# A nanobody against the Pam3 baseplate plug gp18

The binder covers a surface made mostly of loops on the cyanophage baseplate Pam3 plug gp18 domain-containing protein. One loop presents valine, proline and phenylalanine side chains, another offers exposed backbone, and beside them lie a short stretch of strand and the C-terminal helix and tail. Every structure and binding outcome here is computed, with no measurement behind it.

Target: MITISMTDANDFYESVIIDTVQFNLHFAWNDHSQSWSMDVRDSQNTDIVRGIALVPNFPLLHQYRRHAGLPGGEFVAVITSPVTGNEKIGRTDFITGKASMVYIPEAELNDIMASTV

Starting nanobody: ELQLVESGGGLVQAGGSLTVSCAASGFTIGLFRVGWSRQAPGKERELVAAISLTGYIEYADTVKGRFTISRDNAKNTLYLQMNSLKPEDTAMYYCAKQEAENGGPAFYWGQGTQVTVSG

The predicted pose of the binder on its target:
């Protein structure tokens, strides 16, 4: 599991290396909708997928499996939420530590899918 | 077609134990946040236990220490072991899967299994 650095800004880039491949992630906060989104771009800064809503504790790439060039694992915006767990991620939640952006490598996903917890 | 089928409910004496099960189909249970909700007559539905795709487990305060959520990803099945049952635990118990709607979290529910605690 890889933690992705988040910046205290409404709009920023994070470069990440996943299985020796560089991806450029673009994060944006929309003040009108009060929500975060992510674009996934390749190492040449070409869009692979745009406008992924940061739904908490959800496999963010699940709906985009057919897009060529995506990493084989999964991005997750992790929060420790109350059991009722229906909150969106707030503007500062990645900074205060309430939320964390992670990447789960494909091998770890396969281990999770094979395990009993 | 996505389905959640609960089973294992029944009548049990206060202080007793019961395990309920949820067979999932149409999705891989280990890739999503899943859990158990309950609804007693005249009350709102409440999520009492959840396990995330990262393996993080949360319980409602009212069941913490008495209930244990678990999953068997090979069988695509979710469990709730309920110990030290109380009459106030009487409810319809629903399996739950987190969805995403309109850019936010939502839940899909099964049909439920009745748990009745007497005494």
């Amino acid at each position: 599991m890889i933690t992705i650095s988040m910046t205290d800004a409404n709009d920023f880039y994070e470069s990440v290396i996943i299985d020796t491949v560089q991806f450029n992630l673009h994060f944006a906060w929309n003040d009108h909708s009060q929500s975060w989104s992510m674009d996934v771009r390749d190492s040449q800064n070409t869009d692979i997928v745009r406008g992924i809503a940061l739904v908490p504790n959800f496999p963010l790439l699940h709906q985009y499996r057919r897009h060529a060039g995506l990493p084989g694992g999964e991005f997750v915006a992790v929060i420790t939420s109350p059991v009722t767990g229906n909150e969106k991620i707030g503007r500062t939640d990645f900074i205060t530590g309430k939320a964390s952006m992670v990447y789960i490598p494909e091998a770890e996903l396969n281990d999770i899918m094979a395990s009993t917890v | 077609e996505l389905q959640l089928v609960e089973s294992g409910g029944g009548l049990v004496q206060a202080g007793g134990s019961l395990t309920v099960s949820c067979a999932a189909s149409g999705f891989t249970i280990g890739l999503f946040r899943v859990g158990w909700s309950r609804q007693a007559p005249g009350k709102e539905r409440e999520l009492v236990a959840a396990i995330s795709l990262t393996g993080y487990i949360e319980y409602a305060d009212t069941v913490k220490g008495r209930f244990t959520i678990s999953r068997d990803n090979a069988k695509n099945t979710l469990y709730l072991q309920m110990n030290s049952l109380k009459p106030e635990d009487t409810a319809m118990y629903y399996c739950a899967k987190q969805e995403a709607e309109n850019g936010g979290p939502a839940f899909y529910w099964g049909q439920g299994t009745q748990v009745t605690v007497s005494g």

Numbering runs sequentially along each chain and follows no antibody scheme. Residues belong to the binder unless marked as the target's. At the start, CDR1 meets target F58, P59, H62, V83 and M113, CDR2 stretches from target V83 to V117, and CDR3 covers target V55, P56, F58 and N86.

## The CDRs over the central loops

The first mutant combines Y56→N in CDR2 with G104→E in CDR3. Y56 rests on target T80, while G104 grazes target V55 and K88. Owing to this pair, the complex is predicted to strengthen. E104 forms a salt bridge with target K88, and the smaller N56 only brushes target V78 and T80. The new charge pair is the likelier source of the gain, though neither substitution is tested alone. Both enter the baseline, the design on which the next mutant is built.

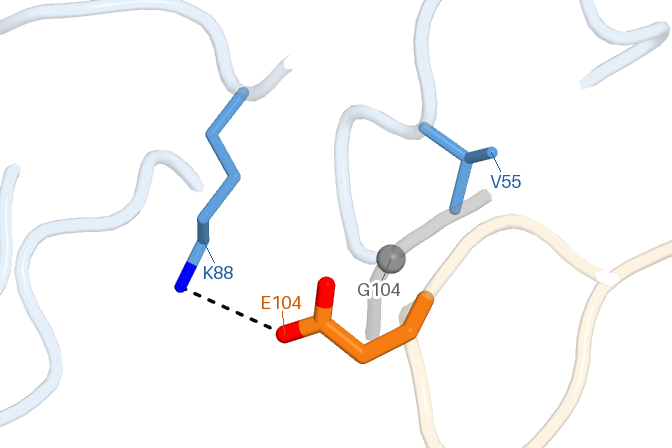
G104→E beside target V55 and K88, with the old side chain gray, the new one orange and the target's residues blue. Throughout, dashed lines are the polar contacts of just the one model drawn; only those that persist from model to model count as bonds in the text.

Next come F32→S, E58→S and Q98→Y. F32 lies against target P59 and H62, E58 touches target T80, and Q98 meets target F58 while hydrogen-bonding to the backbone of target P56. Set against the baseline, this mutant is a far weaker binder in the model. It has no reliable placement, so its contacts are unknown. Losing an aromatic ring over a nonpolar patch could be costly, as could replacing a backbone-bonded glutamine with a bulky tyrosine.

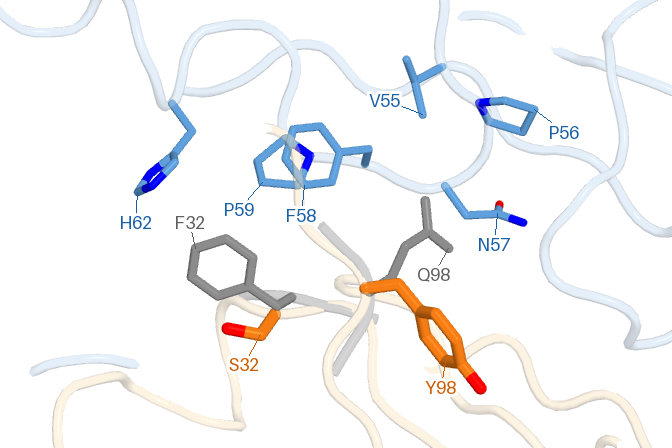
Q98→Y and F32→S, laid onto the earlier design's pose, near target P56, F58, P59 and H62.

S52→F alters a CDR2 residue touching target N57, and N102→G a CDR3 residue with no lasting contact. Predicted binding underperforms the baseline. F52 still meets target N57, G102 stays free, and L31 trades target I112 for P59 and H62. The glycine may loosen CDR3, or the ring may disturb its neighbors in this pose; the contacts do not decide between them.

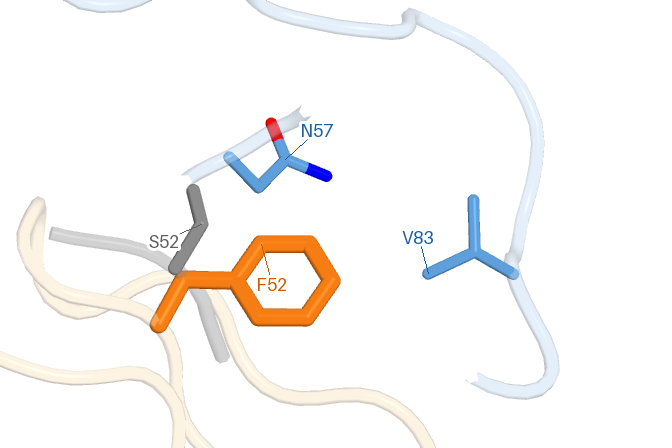
S52→F with target N57 and V83.

N56→Y restores the original tyrosine, alongside E58→D and A100→Y. N56 skims target V78 and T80, E58 touches target T80, and A100 sits on target V55 and F58. With these substitutions the modelled complex strengthens, and all three join E104 in the baseline. The pose shifts. Y100 spreads over target V55, P56 and F58 and hydrogen-bonds to the backbone of that proline. Y56 regains target T80, and both D58 and R33 bond to the backbone of target V83. Tyrosine plausibly suits a patch that mixes nonpolar side chains with exposed backbone, although the gain belongs to the set.

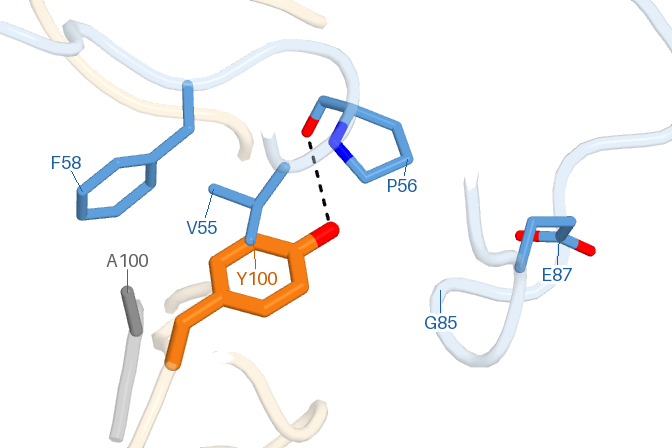
A100→Y among target V55, P56, F58, G85 and E87.

## CDR2 and its neighboring loops

V34→I, T54→A and A106→S involve little direct contact: T54 grazes target M1, V78 and I104, and the other two have no consistent partner. The mutant is predicted to be a much weaker binder than the baseline. A54 still brushes target M1 and I104, I34 and S106 remain uninvolved, and L53 moves from target N57 and V76 to E74 and I104. These contacts do not readily explain so large a loss. Position 34 usually points into a nanobody's core, where extra bulk might displace CDR1.

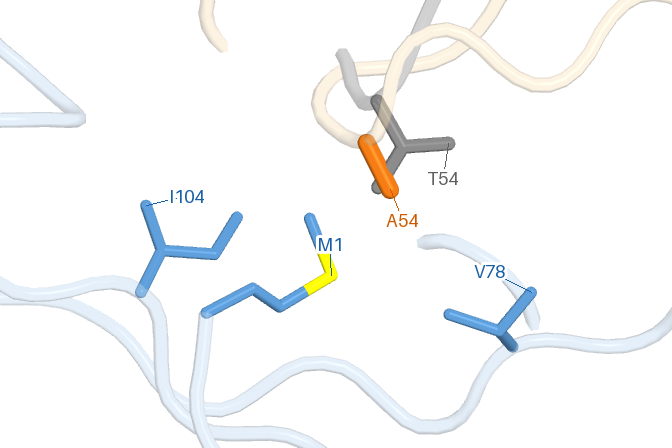
T54→A near target M1, V78 and I104.

In CDR1, L31→F replaces a leucine lying against target L109 and M113, and R33→H an arginine that touches target V83 and bonds to its backbone. Computed binding falls far short of the baseline. The model finds no dependable arrangement for the complex. Histidine may be too short to replace the arginine's bond, and phenylalanine may crowd the helix.

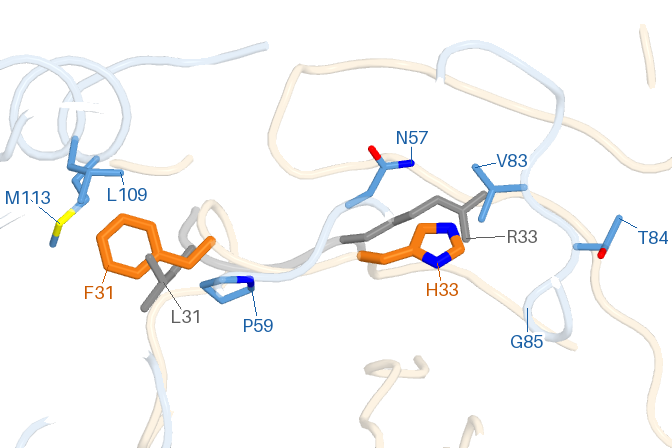
R33→H and L31→F with target N57, P59, V83, L109 and M113.

T54→R is paired with Y100→P. T54 makes only glancing contact with target M1, V78 and I104, whereas Y100 covers target V55, P56 and F58. Owing to the pair, the complex is expected to weaken greatly. R54 settles against target M1 and I104. P100 keeps target V55 and F58 but loses target P56, hydrogen bond included. That loss, together with proline's restriction of the CDR3 backbone, is a likely contributor.

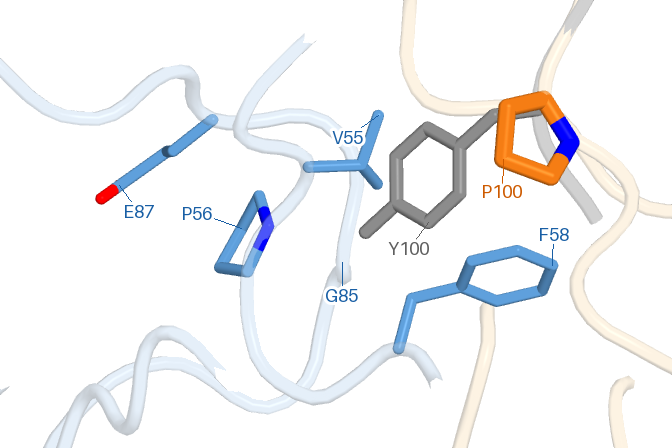
Y100→P facing target V55, P56 and F58.

Y56→T and Y100→N exchange two rings for small polar groups, one over target T80 and the other over target V55, P56 and F58. Compared with the baseline, the mutant is a weaker predicted binder. T56 only skims target V78, I79 and T80, and N100 retains just target F58. R33 also lets go of target V83. The shorter side chains probably cannot cover the surface that the rings do.

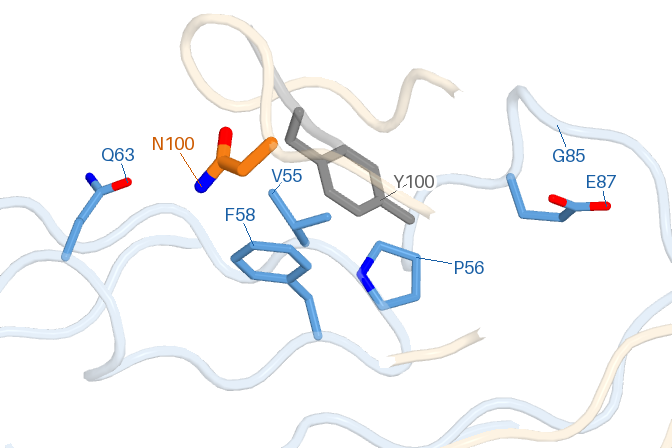
Y100→N with target V55, P56, F58 and Q63.

S52→F returns, now with G55→A; neither old residue holds a persistent contact in this baseline. Modelled binding outperforms the baseline, and both substitutions are carried forward. F52 lies against target N57 and V76, which L53 gives up along with target P59. A55 has no stable partner, but T54 now reaches target I112 and V117, and Y56 adds target V78. CDR2 appears to reseat around the ring, perhaps helped by the stiffer alanine. Since F52 also appears in an earlier losing mutant, the companion substitution or the surrounding design evidently matters.

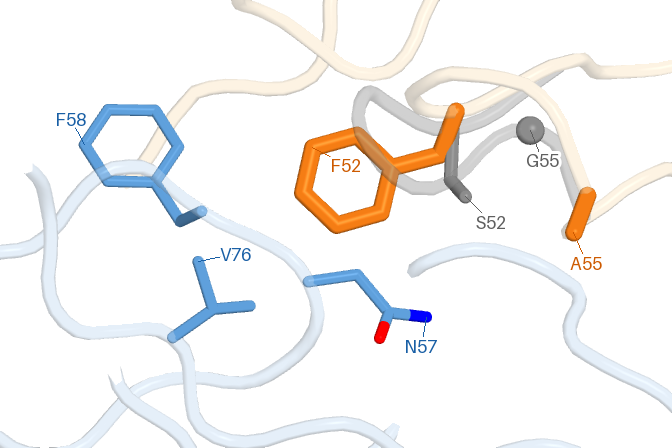
S52→F and G55→A beside target N57, F58 and V76.

## The target's terminal helix and V83 loop

L31→T changes a residue touching target P59 and M113, and D58→S one touching target V83. With both in place, the predicted complex weakens. T31 keeps target M113 but loses target P59, while S58 still meets target V83. Leucine's longer nonpolar side chain may be needed to span loop and helix, though the lost charge at position 58 could also count.

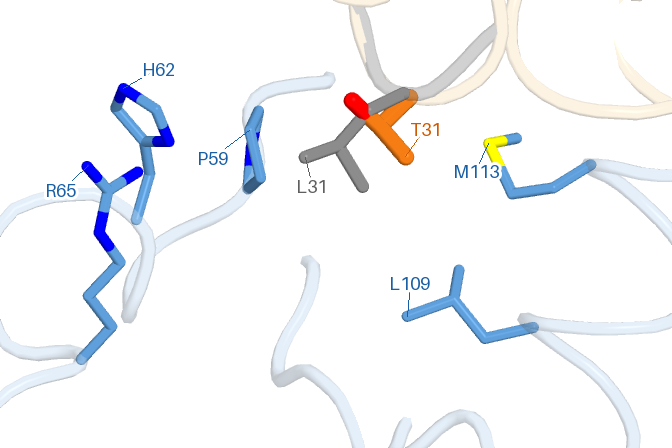
L31→T among target P59, H62, R65, L109 and M113.

F32→G, T54→L and D58→L touch separate patches. F32 covers target F58, P59 and H62, T54 meets target I112 and V117, and D58 meets target V83. Set against the baseline, the mutant is computed to be a far weaker binder. No trustworthy pose emerges. Removal of the F32 ring is a feature shared with an earlier large loss, which makes it a suspect, but either leucine may contribute.

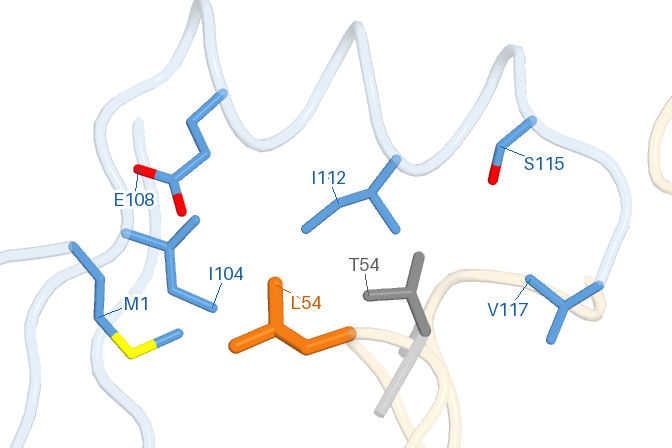
T54→L, laid onto the earlier design's pose, near target I112, S115 and V117.

Another mutant carries T54→A, D58→N and Y100→V. The old residues contact, respectively, target I112 and V117, target V83, and target V55, P56 and F58. Its predicted binding underperforms the baseline by a wide margin. A54 keeps only target I112, and N58 bonds to the backbone of target T80. V100 holds target V55 and F58 without reaching P56, while R33 and Q98 lose their backbone bonds to target V83 and G85. Valine seems to supply nonpolar contact without the reach or hydrogen bonding of tyrosine.

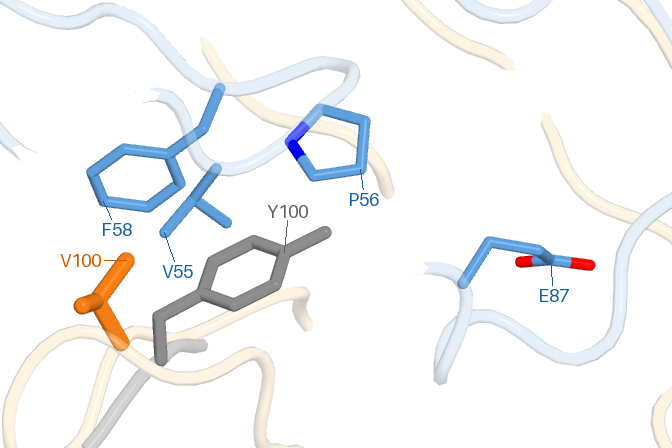
Y100→V with target V55, P56, F58 and E87.

F52→I and D58→I put branched aliphatic groups where F52 meets target N57 and V76 and D58 meets target V83. Owing to these substitutions, the modelled complex weakens sharply. I52 retains target N57 alone, I58 stays on target V83, and both I51 and T54 lose target V117. Isoleucine may fail to seat CDR2 as the ring does, or position 58 may prefer a polar group.

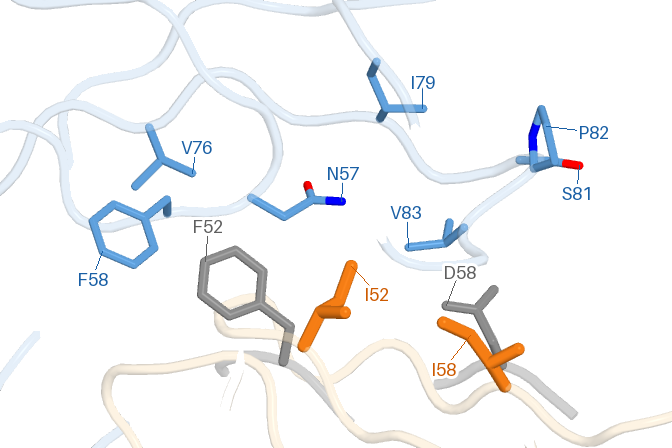
F52→I and D58→I near target N57, V76, P82 and V83.

D58→Y, Y100→A and A106→S come together. D58 touches target V83, Y100 spans target V55, P56 and F58, and A106 has no regular partner. Relative to the baseline, this is a much weaker binder by prediction. Y58 contacts target P82 and V83, and S106 grazes target G85. A100 keeps target V55 and F58 but gives up the contact and hydrogen bond with target P56. That recurring loss is a plausible cause, though the other changes cannot be excluded.

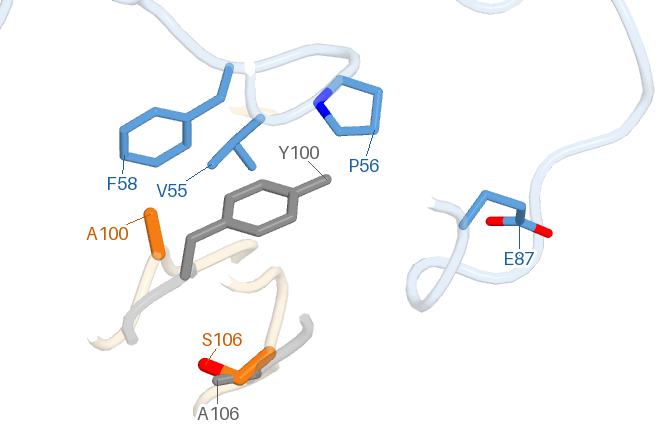
Y100→A and A106→S with target V55, P56, F58 and E87.

T54→A and D58→N now appear on their own, replacing the threonine on target I112 and V117 and the aspartate on target V83. Computed binding roughly parallels the baseline, which stays unchanged. A54 retains target I112, and N58 touches target V83 while bonding to the backbone of target T80. The pair is tolerated, so the large loss seen when Y100→V accompanies it points to position 100, at least in that background.

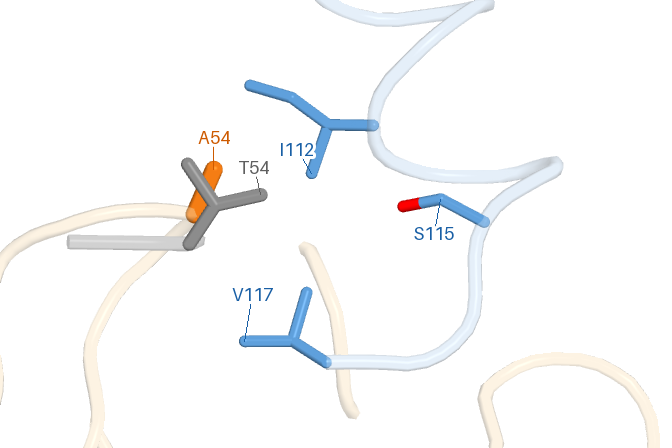
T54→A beside target I112, S115 and V117.

## CDR1 and CDR3 along the target's loops

R33→W replaces the arginine bonded to the backbone of target V83, and E104→Y the glutamate paired with target K88. With these changes, the complex is predicted to weaken greatly. W33 lies against target N57 instead, and Y104 touches target K88 without a salt bridge. Q98 also loses its hold on target G85. The rings supply contact but apparently cannot replace the polar interactions.

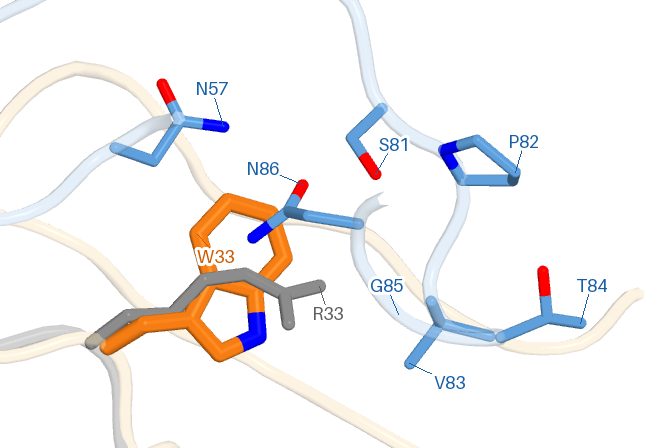
R33→W with target N57, V83, T84 and G85.

R33→E and D58→S both alter residues touching target V83, with R33 also bonding to its backbone. Set against the baseline, the mutant is expected to be a weaker binder. E33 turns to target N57 and hydrogen-bonds there, while S58 only brushes target V83. The new bond seems not to compensate for the looser grip on that loop.

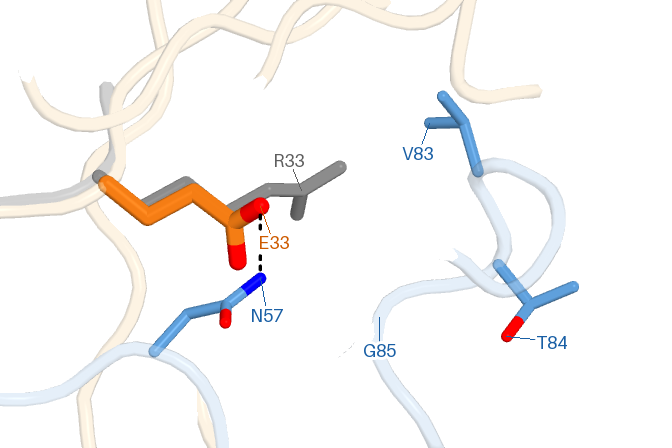
R33→E near target N57, V83, T84 and G85.

G30→H adds a side chain where glycine skims target I112 and M113, and F52→M replaces the ring on target N57 and V76. Modelled binding falls far below the baseline. The pose is too uncertain to give contacts. Histidine might crowd the helix or strain the CDR1 turn, and flexible methionine might support CDR2 less well than a ring.

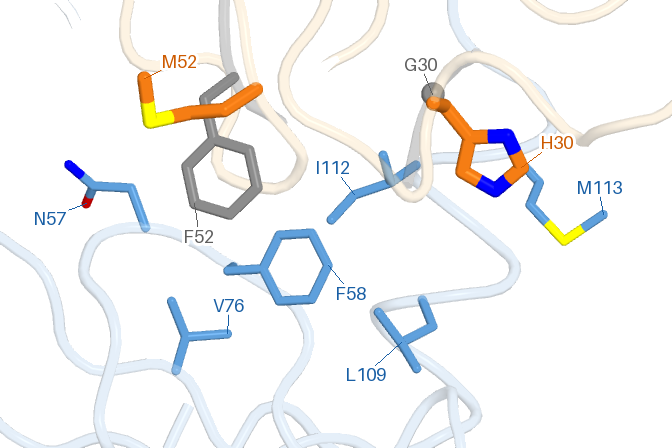
F52→M and G30→H with target N57, V76, I112 and M113.

T54→R and Y100→P are tried again, now with T54 against target I112 and V117 and Y100 still over target V55, P56 and F58. Owing to the pair, the predicted complex weakens greatly. R54 touches target I112 and forms a salt bridge with target D111. P100 again loses target P56, and Q98 shifts its backbone bond from target G85 to P56. The added charge pair apparently cannot offset the disruption in CDR3.

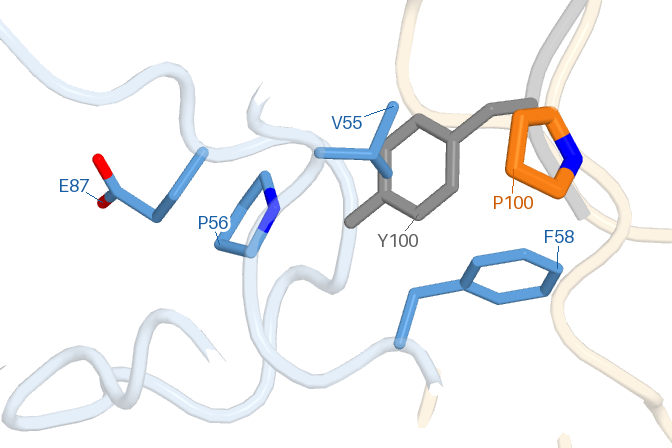
Y100→P beside target V55, P56, F58 and E87.

## The whole interface

The best design overall carries S52→F, G55→A, E58→D, A100→Y and G104→E, with Y56 back as it began. Its interface is confidently modelled, and its predicted binding is far better than that of the starting nanobody.

Final nanobody: ELQLVESGGGLVQAGGSLTVSCAASGFTIGLFRVGWSRQAPGKERELVAAIFLTAYIDYADTVKGRFTISRDNAKNTLYLQMNSLKPEDTAMYYCAKQEYENGEPAFYWGQGTQVTVSG

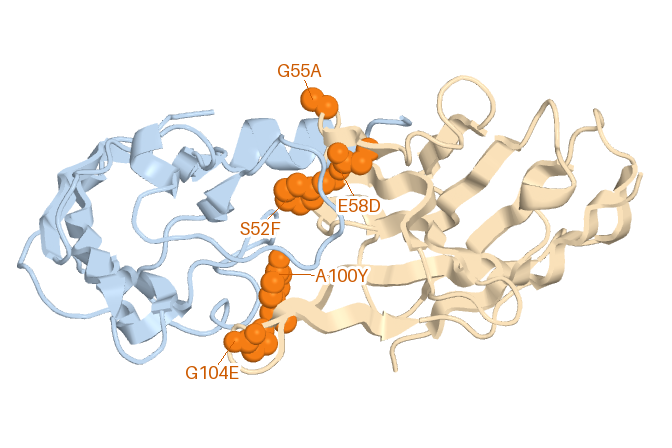
The final complex, with the target pale blue, the binder pale orange and the side chains that differ from the start as orange spheres.

The predictions favor aromatic cover of the target loop from V55 to H62. The clearest case is Y100, which combines nonpolar contact with a hydrogen bond to the backbone of target P56; every mutant replacing it with proline, asparagine, valine or alanine fares worse. F32 over target F58, P59 and H62 and F52 over target N57 and V76 fit the same pattern, though their evidence comes from combined substitutions. L31 links that loop to the helix, and Y56 covers target V78 and T80.

Along the target loop from V83 to K88, the predictions favor polar partners: a long R33 reaching the backbone of target V83, Q98 bonding to target G85, and an acidic E104 opposite target K88. Position 58 does best with a short aspartate or asparagine, and position 54 with a small threonine or alanine. The changes to avoid, by these predictions, are stripping the central rings, trading R33 and E104 for aromatics, and adding bulk at positions 54 and 58, even when that creates a new contact.